# Fitting a minibinder to a Cyanovirin-N domain

The surface this binder covers is made of a short helix near the target's N terminus, a neighbouring stretch of strands and acidic loops, and both ends of the chain. The target is a Cyanovirin-N domain-containing protein from Leotiomycetes, and the binder is a 70-residue minibinder that meets it with two helices.

Target sequence: MSFHISAQDVRVEDNHILKASIPNEDGELVEAELDLNTCIGNHDGSFAWEGQGYADSGDNFSFGLEGDDGVPILRGELRNVEGDGIPCDINISERISNQNGQLVFE

Starting binder: QSKMMERFYERQLRFYYKQFVKYKKQAEASGSGKAAAALKAEAKMYFRMFRMYEQMLQEHKRLMRRLAQQ

The two are predicted to dock like this:
Amino acid sequence: MSFHISAQDVRVEDNHILKASIPNEDGELVEAELDLNTCIGNHDGSFAWEGQGYADSGDNFSFGLEGDDGVPILRGELRNVEGDGIPCDINISERISNQNGQLVFE
Amino acid sequence: QSKMMERFYERQLRFYYKQFVKYKKQAEASGSGKAAAALKAEAKMYFRMFRMYEQMLQEHKRLMRRLAQQ
């Protein structure tokens, strides 16, 4: 849950496709991707691990490496149960790891 | 204490990955021969240290998540 430390070119495309260059078992960088919609959802206006489809109920998504440690933060506005867009964020490195050059939700 | 352990592991990861990249670049610049082979061996050692601390951090976070769910 530290994939970003050895990753290069970390980005989120189409608001839900995490992509990065990460080392395999031999230390060679390979391209990897993971659809975050399969492991993150919207719970009443907040990103929620172990959910699905957050990108379908939100707007104004952005992604960047933040702080001195370059932590991968996904930001957006997710609709709550009343239909209001709520600003929220999530640290992708919390539950995503590099397993032999593959991005894996754990 | 949990945050202190995570910060310690993260410092080790950053150090060993930087060393790995450094020696890998030096090996590539040295071509093929005994000097390049020695640099590759050193890079491999640093990558193994990086992977060791990566696994330790992953296991630590898995444990902390399980305890928080109890």
């Amino acid at each position: 849950m530290s994939f970003h430390i050895s990753a290069q070119d970390v980005r989120v495309e189409d608001n839900h496709i995490l992509k990065a260059s990460i080392p395999n078992e031999d230390g060679e960088l390979v391209e990897a991707e993971l659809d975050l919609n399969t492991c993150i959802g919207n719970h009443d206006g907040s990103f929620a691990w172990e959910g699905q489809g957050y990108a379908d109920s939100g707007d104004n998504f952005s992604f960047g490496l933040e702080g001195d440690d370059g932590v991968p933060i996904l930001r957006g506005e997710l609709r709550n149960v009343e239909g209001d867009g709520i600003p929220c964020d999530i640290n992708i490195s919390e539950r995503i790891s590099n397993q032999n050059g593959q991005l894996v939700f754990e | 204490q949990s945050k202190m352990m995570e910060r310690f592991y993260e410092r080790q990861l950053r150090f060993y990955y930087k060393q790995f990249v450094k020696y890998k670049k030096q090996a590539e610049a040295s071509g093929s021969g005994k000097a390049a082979a020695a640099l590759k061996a050193e890079a491999k050692m640093y990558f193994r240290m990086f992977r060791m601390y990566e696994q330790m951090l992953q296991e630590h976070k898995r444990l902390m998540r399980r305890l928080a769910q109890q």

Every structure and effect described here comes from computer prediction, not measurement. Each candidate makes one change to the running best, and only improvements are carried forward.

## The target's N-terminal helix and C-terminal end

The binder's R14 lies against target I5 and forms a salt bridge and a backbone hydrogen bond with target D69. With R14G, is binding tightened or loosened?

Seemingly neither, in the prediction, so R14 stays. Glycine only grazes I5 and gives up D69, which suggests that the arginine's contacts bring little net benefit.

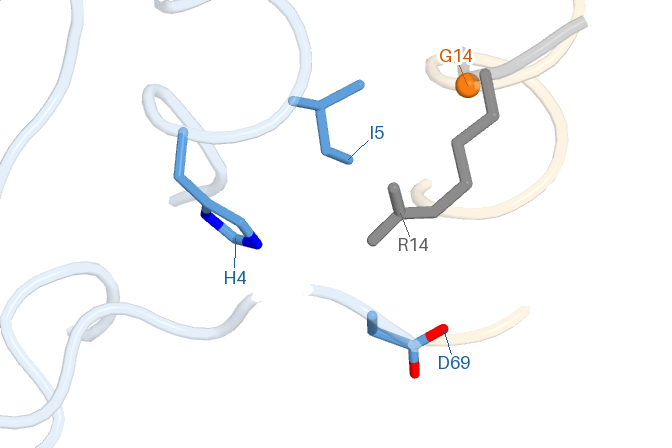
R14G near target H4, I5 and D69, with the old side chain gray, the new one orange and target residues blue. Throughout, dashed lines are the polar contacts of just the one model drawn; the description keeps to bonds found in a majority of the models.

The binder's R65 hydrogen-bonds to the backbone of target E106 and rests against target R95, another positive residue. Does R65M improve complementarity at the interface?

No, predicted binding is about the same, and R65 remains. Methionine keeps the contact with R95, and relief from charge repulsion may offset the lost hydrogen bond.

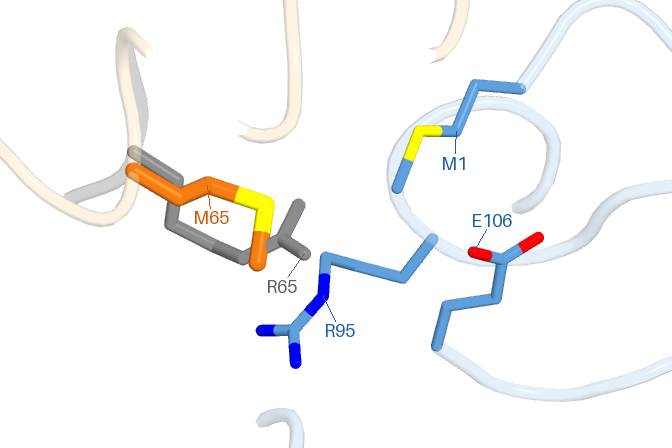
R65M with target M1, R95 and E106.

The binder's Q58 only brushes target M1, S97, N98 and Q99. Does Q58R compromise binding relative to the running best?

No, it is a predicted improvement, and Q58R is carried forward. Arginine settles against M1 and Q99 and forms a salt bridge with target E106. Its longer reach and positive charge probably suit this acidic end of the target.

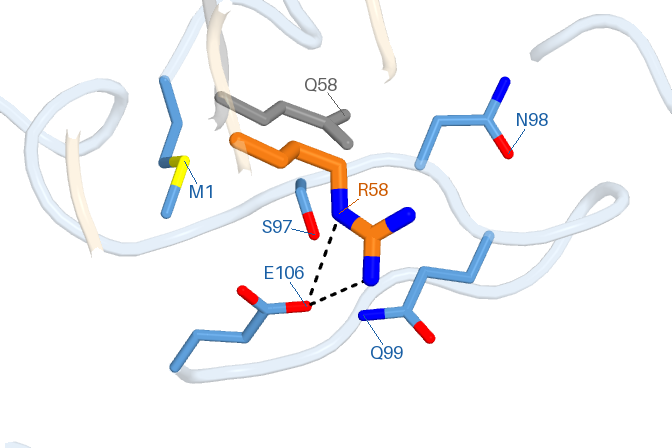
Q58R with target M1, S97, N98, Q99 and E106.

The binder's E10 makes glancing contact with target I5. Does the E10D candidate bind less or more avidly than the running best?

Far less avidly, by the prediction. Aspartate has no stable contact with the target. Elsewhere, binder K61 loses target M1, although binder L13, R14 and R58 gain interactions with target S2, D69 and E106, respectively. Since the charge is unchanged, glutamate's extra length may be what matters.

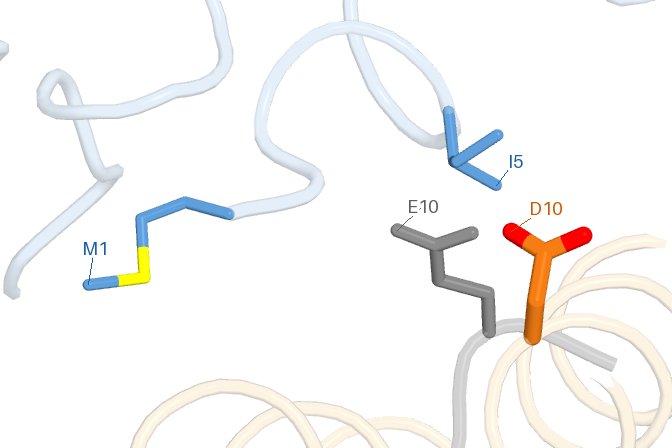
E10D with target M1 and I5.

Binder R65 still sits against target R95 and bonds to the backbone of target E106. With the charge reversed by R65E, is binding tightened or loosened?

Loosened, by the look of the model. Glutamate scarcely reaches R95 and loses the hydrogen bond. An opposite charge apparently cannot make up for the lost contact.

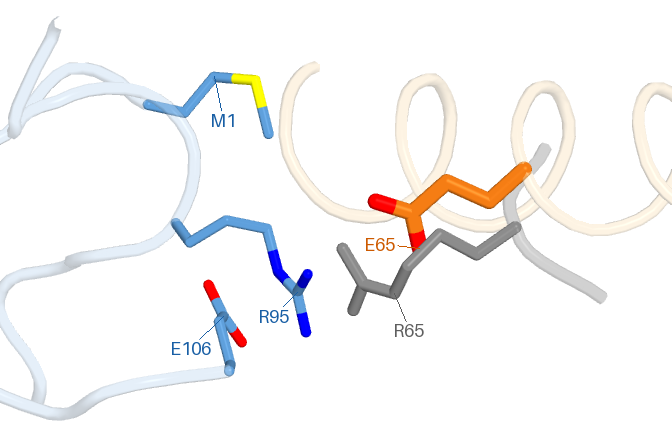
R65E with target M1, R95 and E106.

## Around target M1 and G27

The binder's K61 lies against M1, the target's first residue. Does K61R improve the fit to the target?

No, modelled binding worsens. Arginine keeps the M1 contact and adds a hydrogen bond to the backbone of target E94. The contacts alone do not explain the loss, though the bulkier side chain may be hard to accommodate.

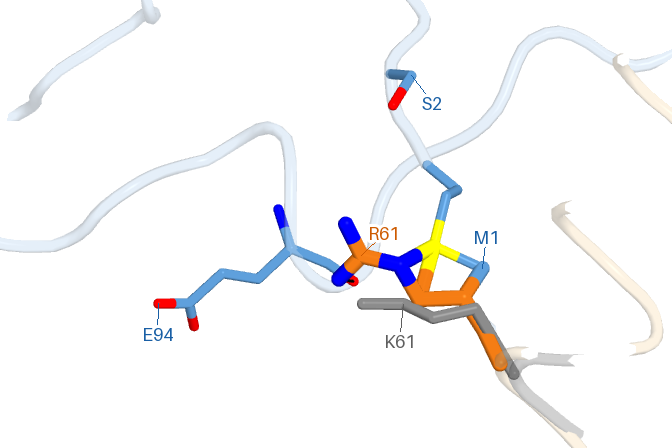
K61R with target M1, S2 and E94.

On the binder's first helix, F20 rests on target G27. Does F20Q compromise binding?

Yes, it is predicted to. Glutamine finds no lasting contact with the target. Glycine leaves its backbone exposed, and a flat aromatic ring probably covers that surface better than a flexible polar side chain.

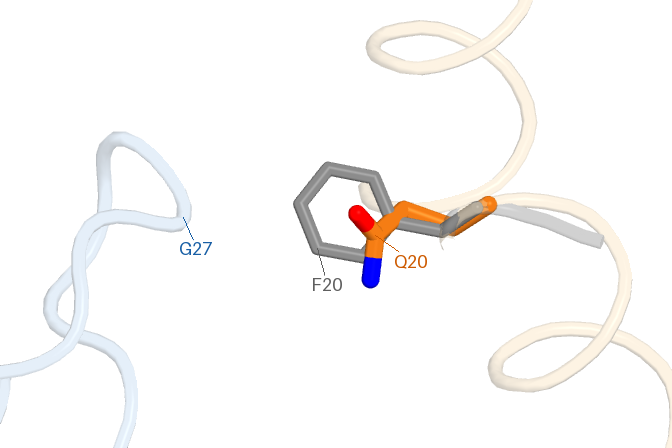
F20Q with target G27.

K61S puts a short polar residue in place of the binder lysine that leans on target M1. Is this candidate expected to bind less or more avidly than the running best?

More avidly, in the model, so K61S joins Q58R. Serine touches M1 only lightly, so added contact does not explain the gain. Removing a long, positive side chain may ease crowding or repulsion near the target's N terminus, which would also fit the arginine result.

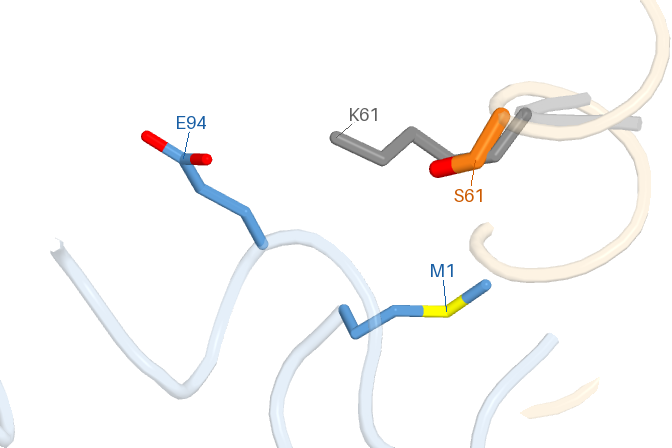
K61S with target M1 and E94.

One helical turn away, binder L57 also sits against target M1. With L57K, does binding tighten or loosen?

It loosens, according to the prediction. Lysine stays against M1 and even hydrogen-bonds to its backbone, while binder E10 now lies near the like charge of target D69. That repulsion may contribute, and nonpolar leucine is probably the better partner for methionine.

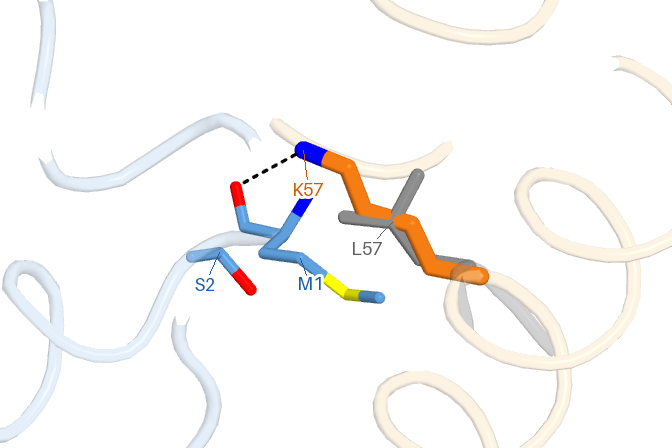
L57K with target M1 and S2.

## Target I5 and the charged patches

In the running best, binder E10 now nestles against target I5. Does E10A improve complementarity?

No, predicted binding is far worse. Alanine makes only faint contact with I5. Shortening this side chain is costly with or without its charge, which points to a need for reach.

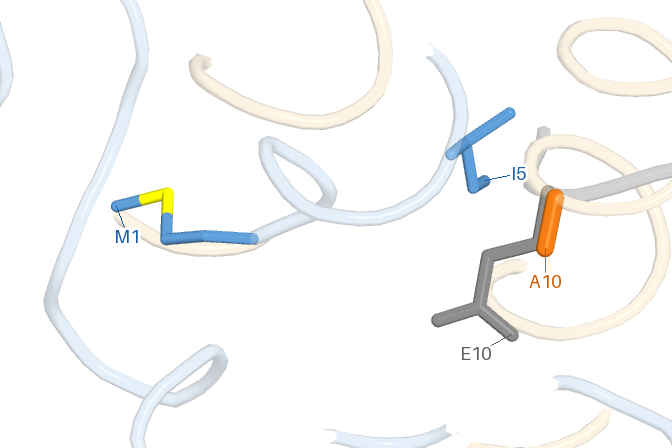
E10A with target M1 and I5.

R65K keeps the positive charge of the binder arginine that contacts target R95 and the backbone of E106. Does it compromise binding relative to the running best?

Yes, computed binding suffers. Lysine makes the same contacts, and binder R51 gains one with target E25, so the contacts offer no clear explanation. Positive charge alone does not seem to reproduce what arginine provides.

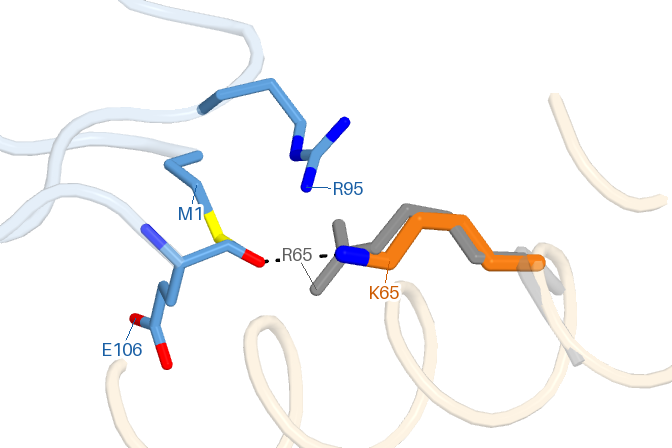
R65K with target M1, R95 and E106.

On the binder's second helix, R51 just skims target E25. Would the R51K candidate bind less or more avidly?

About equally, the model suggests, and R51 stays. Lysine brushes target N98 instead, and binder F47 loses contact with target D26. Position 51 seems too peripheral for this conservative change to matter.

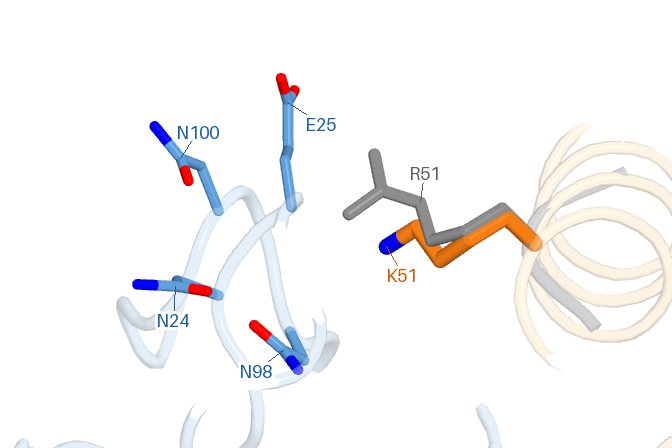
R51K with target N24, E25, N98 and N100.

## Along the target's first residues

The ring of binder Y17 covers S6 in the target's N-terminal helix. With Y17S, is binding tightened or loosened?

Greatly loosened, by the look of the prediction. Serine hardly reaches target I5 and S6, and probably leaves a gap where the ring was.

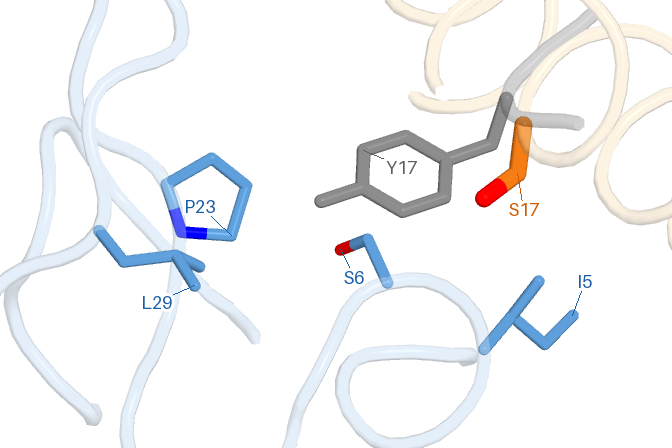
Y17S with target I5, S6, P23 and L29.

Y17F removes only the hydroxyl from that binder ring over target S6. Does it make the surfaces more complementary?

No, modelled binding worsens. Phenylalanine still lies on S6, and binder R51 gains contact with target E25. The hydroxyl appears to contribute, although no hydrogen bond is seen that would explain why.

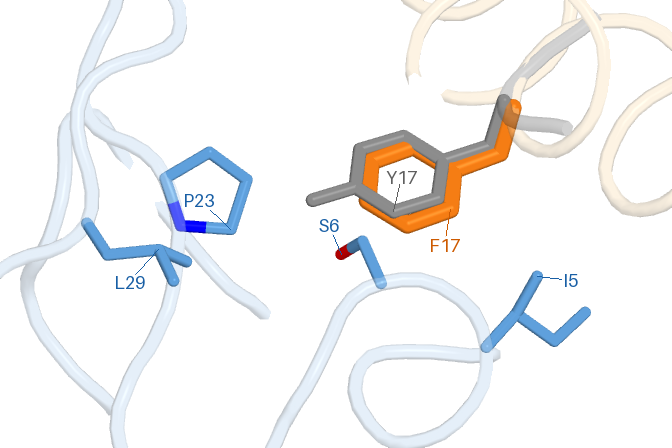
Y17F with target I5, S6, P23 and L29.

The binder's S61 is in light contact with target M1. Does S61A compromise binding?

No, it roughly matches the running best in the prediction, and serine is kept. Alanine sits more fully against M1 with no evident benefit, suggesting that small size matters more here than a hydroxyl.

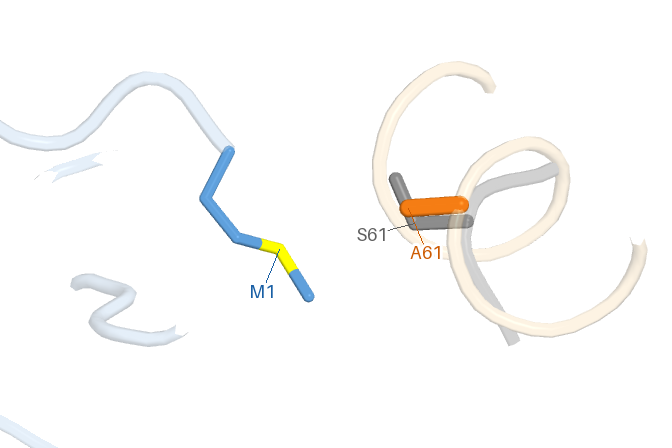
S61A with target M1.

Y17I replaces the binder's ring on target S6 with a branched, nonpolar side chain. Does this candidate bind less or more avidly than the running best?

Less avidly, as computed. Isoleucine keeps the S6 contact, so merely touching that residue is not enough. Tyrosine's length, flat shape and polar tip may together give the better fit.

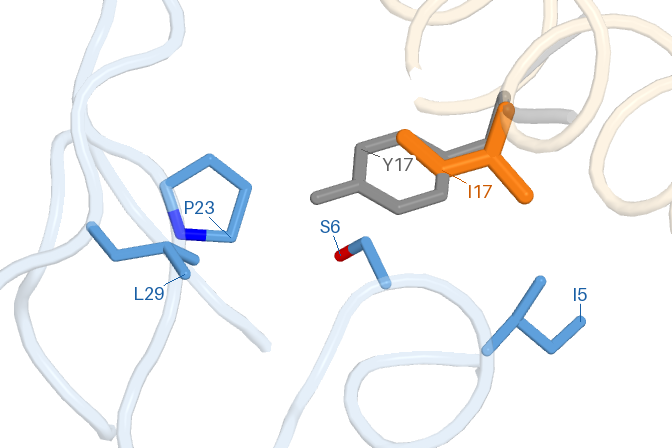
Y17I with target I5, S6, P23 and L29.

The binder's L13 makes a hydrophobic contact with target I5. With L13M, is binding tightened or loosened?

Tightened, going by the prediction, and L13M is kept. Methionine still rests on I5, and binder E10 gains a hydrogen bond to target S2. The flexible, unbranched side chain may let the neighbouring glutamate settle into a better position.

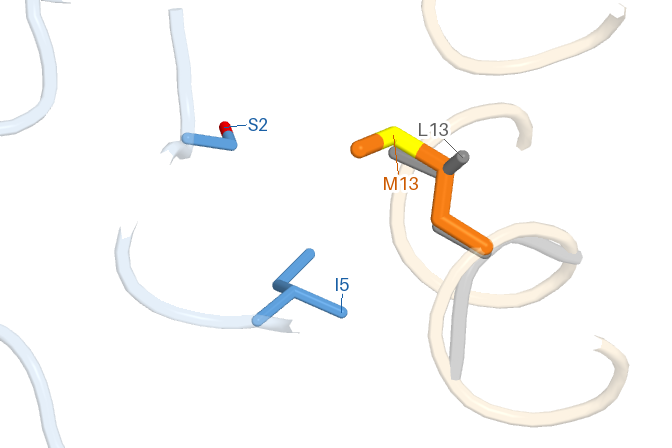
L13M with target S2 and I5.

## The interface as a whole

The overall best design carries L13M, Q58R and K61S. It is predicted to bind far better than the start, and its interface is modelled with confidence.

Final binder: QSKMMERFYERQMRFYYKQFVKYKKQAEASGSGKAAAALKAEAKMYFRMFRMYEQMLREHSRLMRRLAQQ

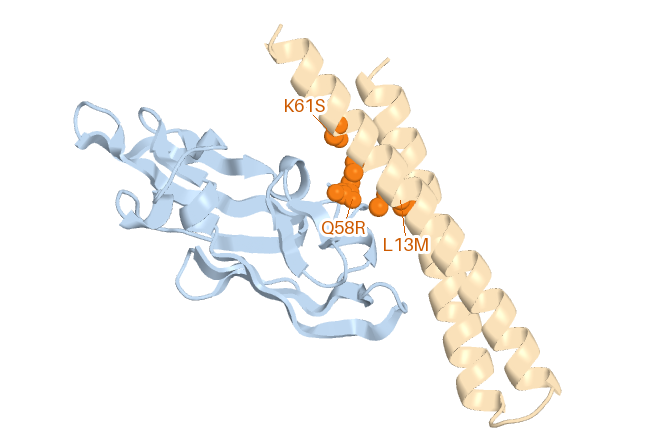
The whole final complex, with the target pale blue, the binder pale orange and the side chains changed by L13M, Q58R and K61S as orange spheres.

So what does this target want from a binder?

On the binder's first helix, the predictions favor glutamate at 10, reaching target S2 and I5, and tyrosine at 17, covering target S6 and P23. Short side chains at these positions bring the largest predicted losses. Methionine at 13 against target I5 and phenylalanine at 20 over target G27 are also favored, while position 14 tolerates even glycine.

On the second helix, they favor leucine at 57 against target M1, arginine at 58 to pair with target E106, and a small residue such as serine or alanine at 61. Arginine suits 65, where methionine does about as well in the starting design. Binder F47, F50 and R62 also contact the target, but no candidate tests them.

The predictions argue against glutamine at 20, lysine at 57, long positive side chains at 61, and glutamate or lysine at 65. They also caution against assuming that a conservative change such as E10D or Y17F is harmless, or that an extra hydrogen bond makes a better design.